Side-chain replacements in a minibinder designed against a nitroreductase

The target was a nitroreductase from Pseudomonadota: MRERRSKRAFLDTPVPLATVRGILSAASHAPSSSNTQPWRCYVVTGHARERVTEAAVSAYRENPETLPLQYPFFPTNLPAPFDARFSTFRGMLGDAQGVPRSDIAGRRRDVERQFRFFDAPVGLIFTMDRRLEWASFLCYGCFLQNIMLAARSEGLDTCPQQIWSLQSTVLHRELGIPEGEMVIAGMSLGYADNSVPENNMRLAKLELEEFVSFIDA

The starting design was a minibinder of 67 residues: MITAEEFRRYYPDDELEDELEETAKSGNGFLRLLVKPYAKNNIDPDLSEEERFDYALDDVLERMGAA

The two are predicted to dock like this:
Amino acid sequence: MRERRSKRAFLDTPVPLATVRGILSAASHAPSSSNTQPWRCYVVTGHARERVTEAAVSAYRENPETLPLQYPFFPTNLPAPFDARFSTFRGMLGDAQGVPRSDIAGRRRDVERQFRFFDAPVGLIFTMDRRLEWASFLCYGCFLQNIMLAARSEGLDTCPQQIWSLQSTVLHRELGIPEGEMVIAGMSLGYADNSVPENNMRLAKLELEEFVSFIDA
Amino acid sequence: MITAEEFRRYYPDDELEDELEETAKSGNGFLRLLVKPYAKNNIDPDLSEEERFDYALDDVLERMGAA
Repeated sequence: MRERRSKRAFLDTPVPLATVRGILSAASHAPSSSNTQPWRCYVVTGHARERVTEAAVSAYRENPETLPLQYPFFPTNLPAPFDARFSTFRGMLGDAQGVPRSDIAGRRRDVERQFRFFDAPVGLIFTMDRRLEWASFLCYGCFLQNIMLAARSEGLDTCPQQIWSLQSTVLHRELGIPEGEMVIAGMSLGYADNSVPENNMRLAKLELEEFVSFIDA
Repeated sequence: MITAEEFRRYYPDDELEDELEETAKSGNGFLRLLVKPYAKNNIDPDLSEEERFDYALDDVLERMGAA
């Protein structure tokens, strides 16, 4: 658990399909409210991956402001202390990539990398039935974390990417996703390229007392 | 596909009502619905409107990006 970090650059080394199947099967034991198991997963590899990534990058380049918004993501005024945490992260990422916040072109090239699954050979797309509500997102997080931990046990790395929800039009068309399913996230899966500086970022985590209260009275 | 009613509840902004009406008619909720209020709330007001929108767009995409 402590060694799992999101990776933002991957080798093209193939991942055996049997390994992907094993990871997803193990991850499906995540808890869900009333055992509803709200997750659907589309495993995107080979020519399908090429098709999806080309279409997603093209849609982004053409008119990024018209990408389809699927669900409320965050407050438009990020409150303290979360605003300071975002600013710290943004600075660290910019430093590791050599792409400061003011480098608009560089930041946009990084978004294109995200829509290529950071060059990972396996892309995962996650959907759920549109009729489900907030509790299903909680359960979904358990499933996603199980995938990431199971991947680490196989020597693989991952990156969860909610930005893929903005590619709903591309994904529904290219993957044949039924209209009744909402795209909620994607994930990159592969062997990390640890020679890339941003893959070695060490993000500060809160001390226990900052997020835990022990109540015995 | 966020609905206009869901959007108003999470992102109240009087300046977006014309675009929300268009969204209700077309069924298409676009990323600019999030970016516009973000720019207003978080980007230096002394920058031009175009600059504020560009910075906001990139901030929003990064926050939705890799976790």

The site included a target loop running from Leu67 to Leu78, rich in proline and aromatic residues, a basic patch around Arg90, Arg101, Arg107 and Arg108, and the segment from Cys159 to Leu166. The binder faced the loop mainly with its N-terminal region and third helix, and the rest with its fourth helix and tail. All structures and changes in binding were computed, and none was measured. Each mutant was made from, and compared with, the best design so far, called the baseline.

1. Asp58Leu, in the binder's fourth helix, replaced a residue that contacted target Arg107 and formed a salt bridge with Arg108. Basically, the replacement pushed predicted binding upward. Leucine lay against target Ile104, Arg107 and Arg108. Arginine has a hydrocarbon stem beneath its charged tip, and covering these stems and the isoleucine probably outweighed the lost salt bridge. This mutant became the baseline.

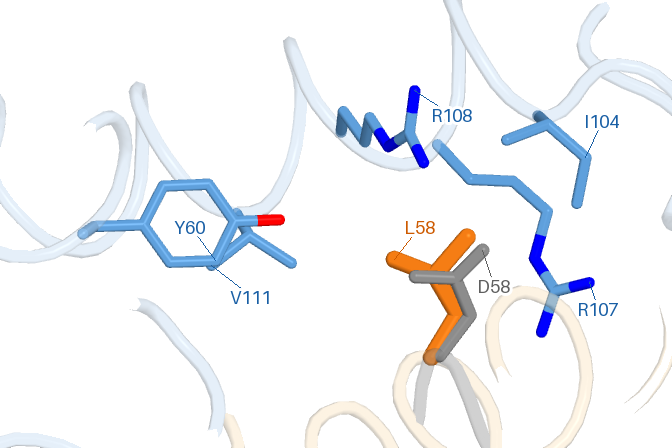
Asp58Leu near target Ile104, Arg107 and Arg108, with the old side chain in gray, the new one in orange and target residues in blue. Here and below, any dashes link polar atoms that lie close in one sampled model; a bond that most other predictions lack is treated as absent in the text.

2. Ser48Pro changed a loop residue with no lasting target contact, and Met64Ile a fourth-helix residue that touched target Phe73, Ile163 and Leu166. The mutant was expected to bind on par with the baseline, which stood. Pro48 remained free of the target. Ile64 met target Phe73, Gln162 and Ile163, and the backbone hydrogen bonds to the latter pair passed to binder Gly65, perhaps an even exchange.

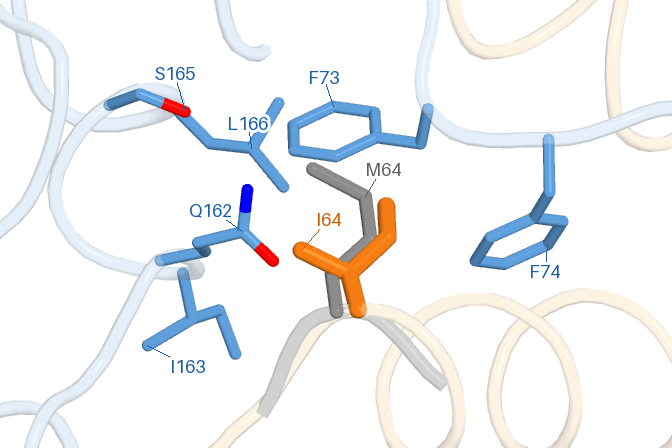
Met64Ile with target Phe73, Gln162, Ile163 and Leu166.

3. Ile2Met and Arg63Met came together. Near the N-terminus, Ile2 touched target Leu69 and Pro72 and made backbone hydrogen bonds with Leu69 and Gln70. In the fourth helix, Arg63 lay against target Phe74 and Phe86 and hydrogen-bonded to the Pro75 backbone. The computed verdict was impairment, and the pair was dropped. Met2 shifted from Leu69 toward Gln70 and Tyr71, Met63 kept the phenylalanine contacts, and the hydrogen bonds vanished at both positions. Either replacement could have been responsible.

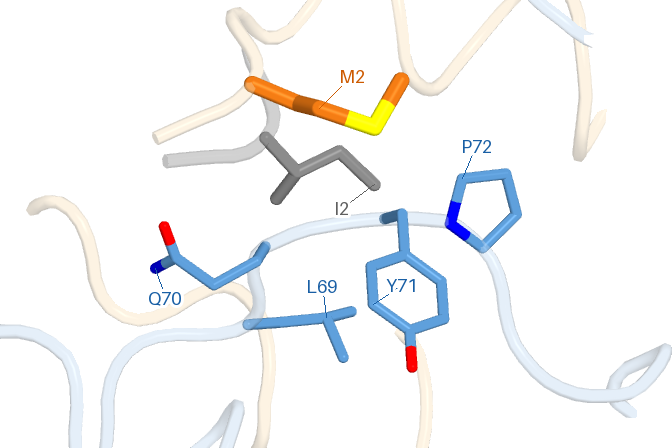
Ile2Met with target Leu69, Gln70, Tyr71 and Pro72.

4. Tyr11Phe altered a loop residue that touched target Pro72 and Pro75 and hydrogen-bonded to the backbone of Phe73 and Phe74. Tyr55Glu, in the fourth helix, removed a ring lying against target Arg101, Ser102 and Ile104. Together they pushed modelled binding downward and were discarded. Phe11 stayed against the loop but lacked the hydroxyl for hydrogen bonding, while Glu55 gained a salt bridge to Arg101 and left Ser102. The missing hydroxyl, the missing ring at 55 or both may explain the decline.

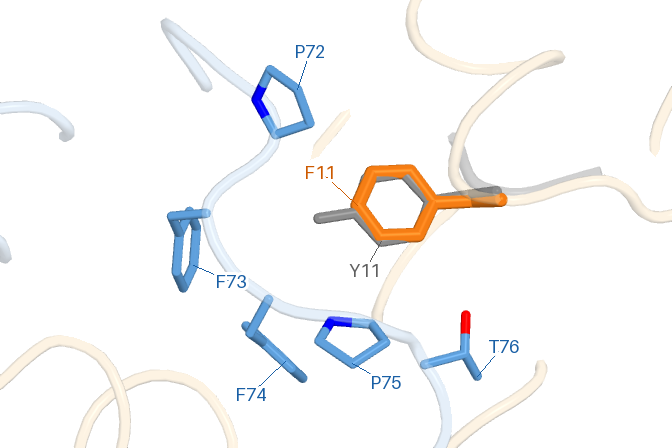
Tyr11Phe with target Pro72, Phe73, Phe74 and Pro75.

5. Met64Ile was tried alone, again removing the methionine that touched target Phe73, Ile163 and Leu166. Its predicted binding matched that of the baseline, which was retained. Isoleucine contacted target Phe73, Gln162 and Ile163 but no longer reached Leu166. This largely nonpolar spot apparently accepted a branched side chain as readily as a flexible one.

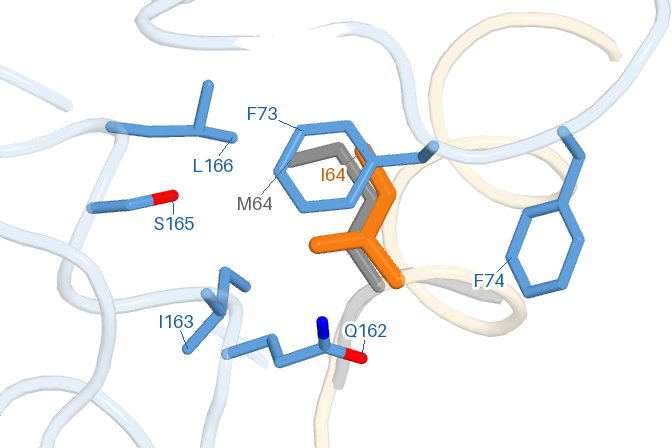
Met64Ile on its own, with target Phe73, Gln162, Ile163 and Leu166.

6. Met1His changed the N-terminal residue, which touched target Pro68 and bonded through its backbone to Gln70. Arg63Tyr replaced the arginine beside target Phe74, Pro75 and Phe86. The predicted verdict was no change, and neither was kept. His1 still touched Pro68 and hydrogen-bonded to Gln70. Tyr63 lost the bond to Pro75 but nestled among target Phe73, Phe74, Leu78 and Phe86, where broader nonpolar contact may have compensated.

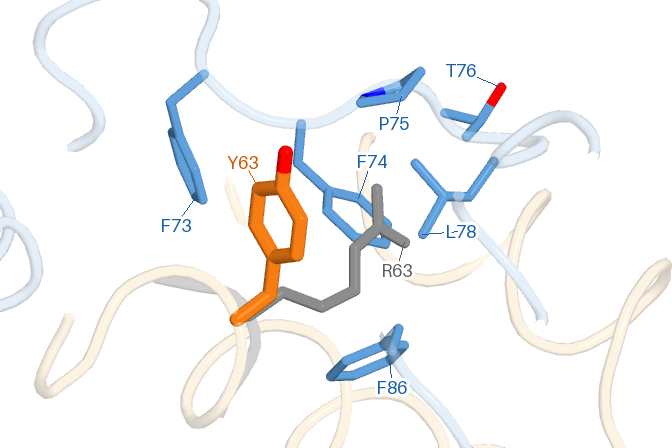
Arg63Tyr with target Phe73, Phe74, Leu78 and Phe86.

7. Asn41Gln lengthened a third-helix residue that only grazed target Asn77. Computed binding moved essentially nowhere, and the baseline stood. Gln41 hydrogen-bonded to Asn77, but binder Asn42 lost its bond to the same residue, so one amide seemed merely to take over from another.

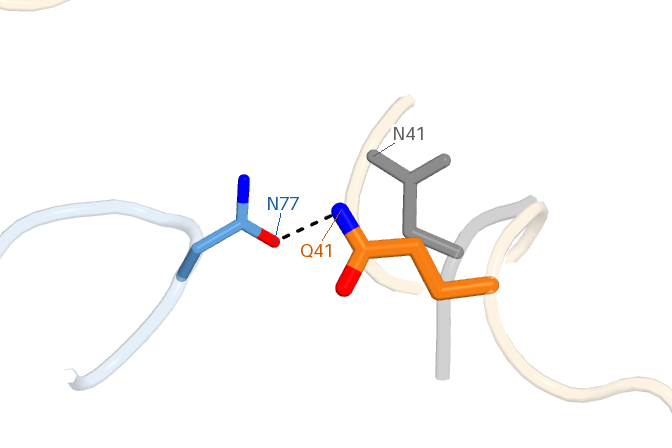
Asn41Gln with target Asn77.

8. Arg63Lys again replaced the arginine that lay against target Phe74 and Phe86 and bonded to the Pro75 backbone. The mutant was expected to bind about as well as the baseline and was not adopted. Lysine kept the phenylalanine contacts without the hydrogen bond. That bond thus appeared dispensable, at least with a long, basic side chain in place.

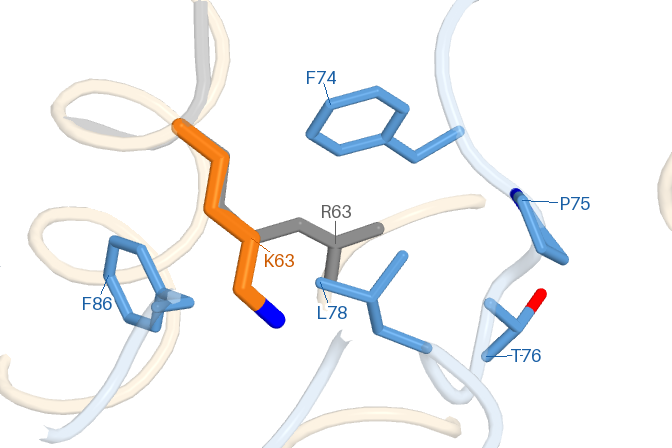
Arg63Lys with target Phe74, Pro75 and Phe86.

9. Gly65Phe added a ring in the binder's tail, where glycine only brushed target Gln114 and Pro160 through Ile163. The modelled verdict was no change, and glycine stayed. Phe65 reached target Phe89, Leu93 and Gln114, while binder Leu31 lost contact with target Leu166, and binder Leu61 with target Tyr60. Those losses may have offset the new packing.

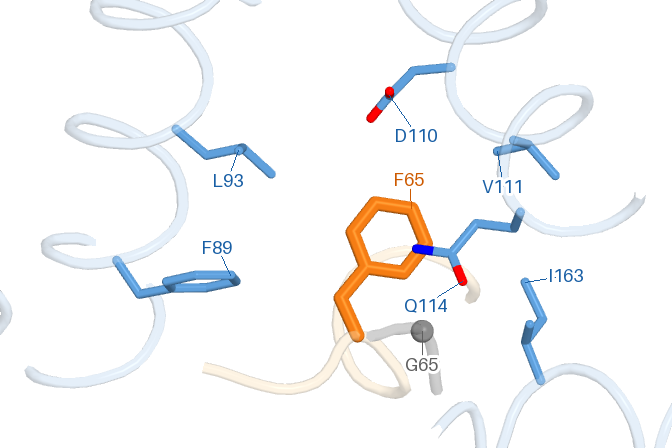
Gly65Phe with target Phe89, Leu93 and Gln114.

10. Ile43Leu changed a loop residue at the fringe of target Arg101, and Leu57Val shortened a fourth-helix residue resting on target Pro64. The pair pushed predicted binding downward and was rejected. The contacts, essentially unchanged, did not explain this. Valine's lower preference for helices was one possible cause, although Ile43Leu could not be excluded.

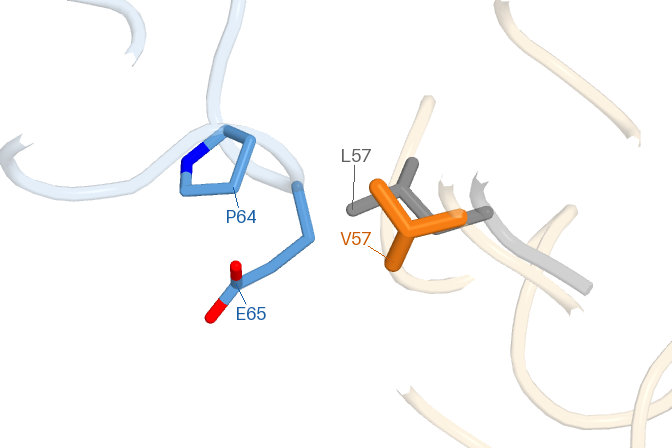
Leu57Val with target Pro64 and Glu65.

11. Gly65Leu returned to the tail glycine and its faint contacts with target Gln114 and Pro160 through Ile163. Expected binding was level with the baseline, which remained. Leu65 touched target Phe89, but binder Leu31 and Leu61 again lost contacts. As with phenylalanine, added bulk seemed to trade one set of contacts for another.

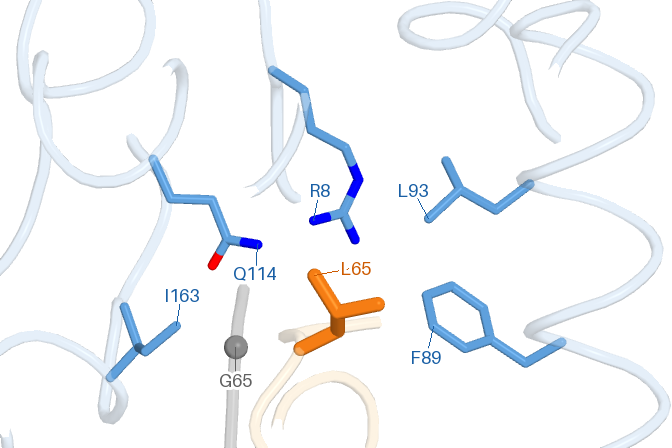
Gly65Leu with target Phe89, Leu93 and Gln114.

12. Ile2Phe replaced the residue that touched target Leu69 and Pro72 and paired its backbone with Leu69 and Gln70. The computed verdict was no change, and isoleucine was retained. Phe2 spread over target Leu69, Tyr71 and Pro72 without the backbone bonds, and binder Phe7 lost touch with Leu69. The ring's wider coverage may have made up the difference.

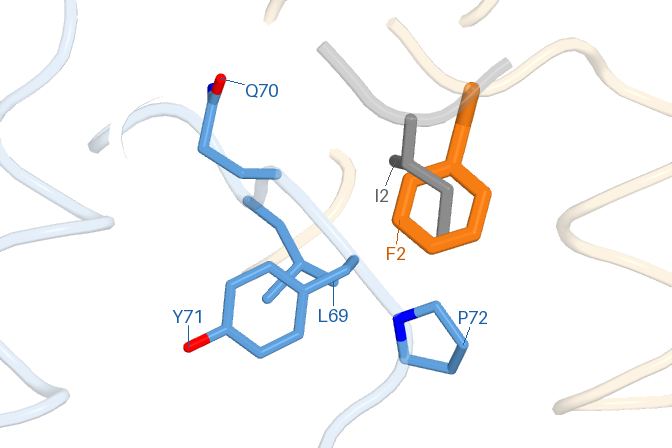
Ile2Phe with target Leu69, Tyr71 and Pro72.

13. Pro37Val changed a third-helix residue lying against target Thr76, and Met64Ile again replaced the methionine beside target Phe73, Ile163 and Leu166. Together they pushed predicted binding upward. Val37 kept the Thr76 contact, Ile64 met target Phe73, Phe74, Gln162 and Ile163, and binder Tyr11 and Asn41 both engaged Thr76. Because Met64Ile alone had been neutral, the gain probably required Pro37Val, either by itself or in combination. Proline cannot donate a backbone hydrogen bond, so valine may have let the helix settle better against the loop. Both replacements entered the baseline.

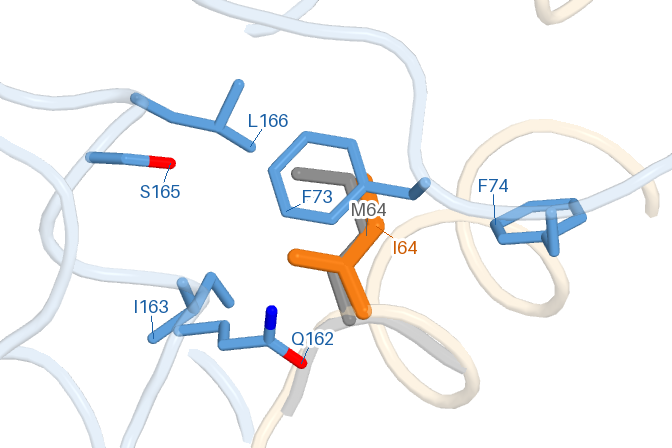
Met64Ile with target Phe73, Phe74, Gln162 and Ile163.

14. Asn41Gln was revisited now that the asparagine hydrogen-bonded to target Thr76 and touched Asn77. The mutant was expected to bind on par with the new baseline, which stood. Gln41 kept the bond to Thr76 and added one to the Asn77 backbone. Such bonds probably gained little over those the same groups could make with water.

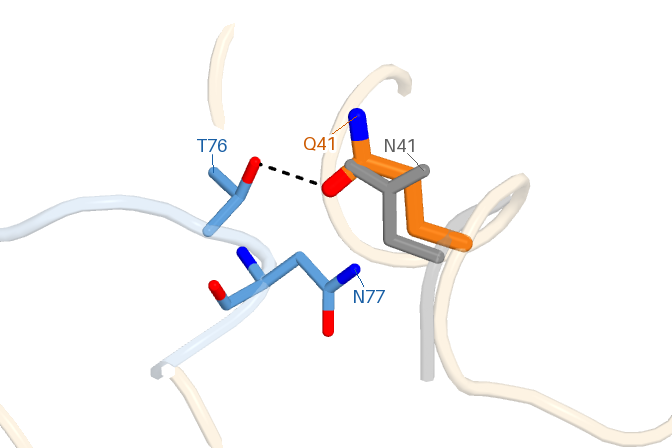
Asn41Gln with target Thr76 and Asn77.

15. Tyr10Phe changed a first-helix ring resting on target Pro72, and Asn41Gly removed the side chain that engaged target Thr76 and Asn77. The predicted verdict was no change, and neither was carried forward. Phe10 still covered Pro72, while Gly41 scarcely reached Asn77. Neither the hydroxyl at 10 nor the amide at 41 appeared essential.

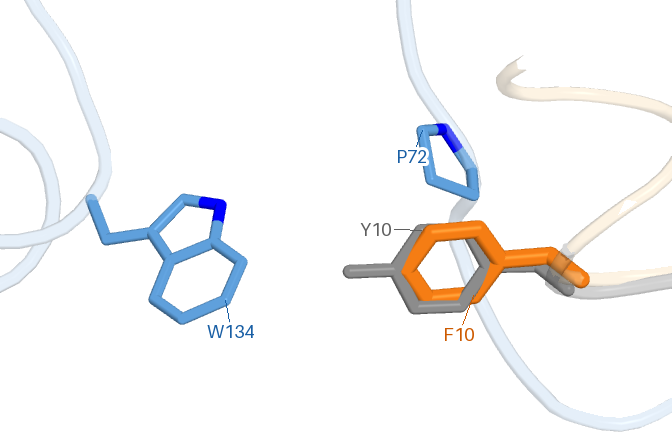
Tyr10Phe with target Pro72 and Trp134.

16. Leu57Gly removed the side chain lying on target Pro64, and Arg63Glu reversed the charge beside target Phe74, Leu78 and Phe86. The pair pushed modelled binding downward and was dropped. Gly57 made no lasting contact, Glu63 lost Leu78, and binder Val60 and Ile64 both left target Phe74. Glycine may have loosened the helix, and a carboxylate may have suited the nonpolar surroundings poorly, but the effects could not be separated.

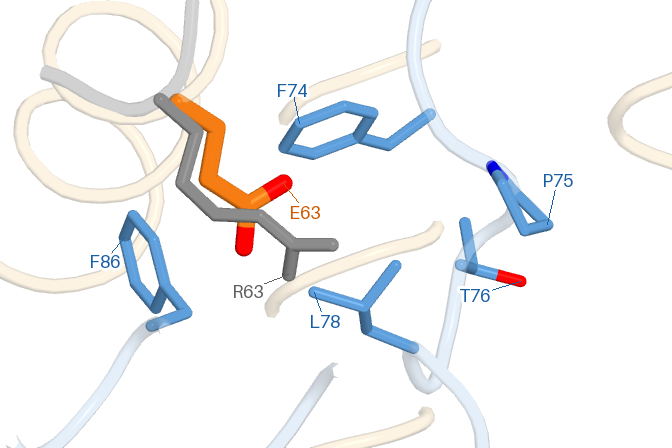
Arg63Glu with target Phe74, Leu78 and Phe86.

17. Ile2Trp enlarged the residue that touched target Leu69, Tyr71 and Pro72 and paired its backbone with Leu69 and Gln70. Phe7Leu shrank a first-helix residue that also touched target Leu69. The mutant was expected to bind more weakly than the baseline and was discarded. Trp2 kept the packing without the backbone bonds, Leu7 lost steady contact, and binder Met1 and Tyr11 lost contacts too. Ile2Phe had shed similar interactions without a predicted penalty, so tryptophan's extra bulk or the missing ring at 7 may have disturbed the N-terminal region further.

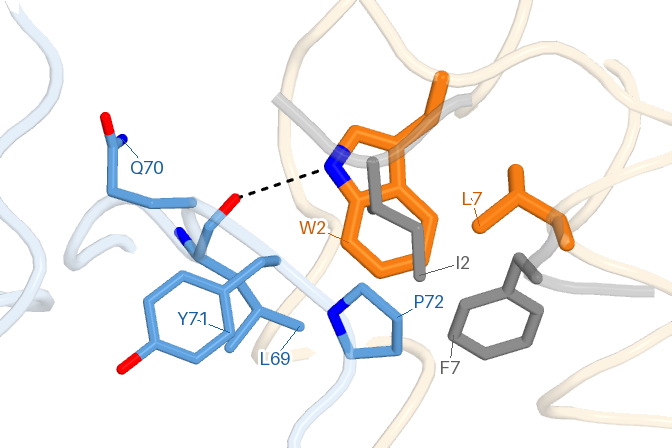
Ile2Trp and Phe7Leu with target Leu69, Gln70, Tyr71 and Pro72, the old binder being laid onto the new pose.

18. Asp18Glu changed a second-helix residue with no lasting target contact. Ala66Asp changed a tail residue that touched target Phe118 and Gln161 and bonded through its backbone to Arg8. The computed verdict was no change, and the baseline stood. Glu18 stayed clear of the target. Asp66 formed a salt bridge with Arg8 and touched target Gln114, Cys159 and Gln161, but left Phe118. The cost of stripping water from the carboxylate may have cancelled the gain.

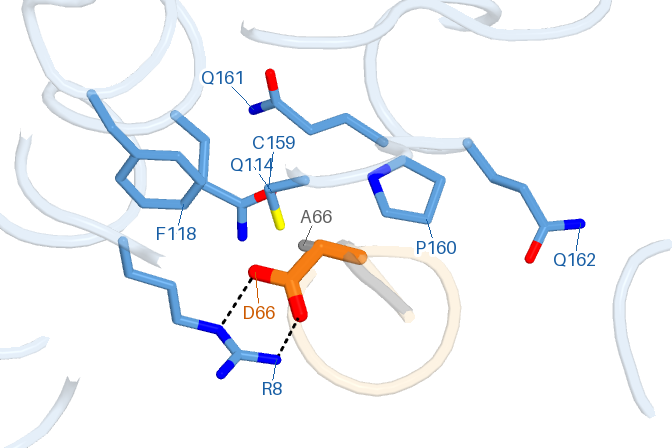
Ala66Asp with target Arg8, Gln114, Phe118, Cys159 and Gln161.

The best design overall was mutant 13, which carried Pro37Val, Asp58Leu and Met64Ile. It had a confidently modelled interface and was predicted to bind far better than the starting design.

Its sequence was: MITAEEFRRYYPDDELEDELEETAKSGNGFLRLLVKVYAKNNIDPDLSEEERFDYALLDVLERIGAA

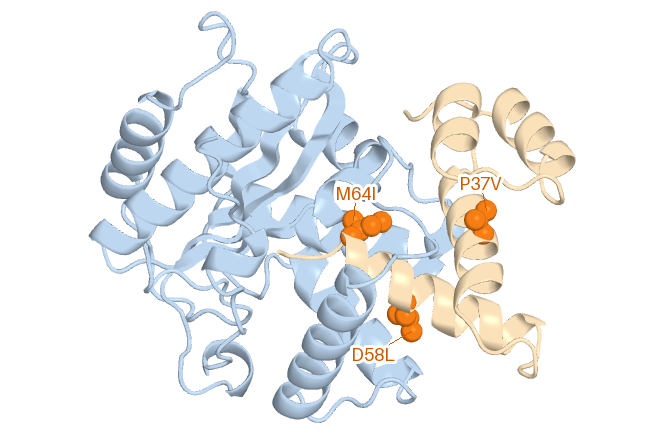
The whole final complex, with the target in pale blue, the binder in pale orange and the side chains that differ from the start as orange spheres.

At the target's basic patch, the predictions favored a mixed surface. Binder Leu58 covered target Ile104 and the arginine stems, while binder Asp54, Asp59 and Glu62, never varied, supplied salt bridges. Along the target loop, they favored isoleucine or phenylalanine at binder position 2, retention of Phe7 and Tyr11, and valine at 37 together with isoleucine at 64. Position 63 accepted arginine, lysine or tyrosine against target Phe74 and Phe86, whereas positions 41 and 65 tolerated varied side chains without benefit.

The predictions argued against shortening binder Leu57, removing the hydroxyl of Tyr11 or the rings of Phe7 and Tyr55, and placing methionine or tryptophan at 2 or methionine or glutamate at 63, although each of these was tested only as part of a pair. Overall, they favored close nonpolar packing from a well-formed helix, and gave little reward for added hydrogen bonds or salt bridges.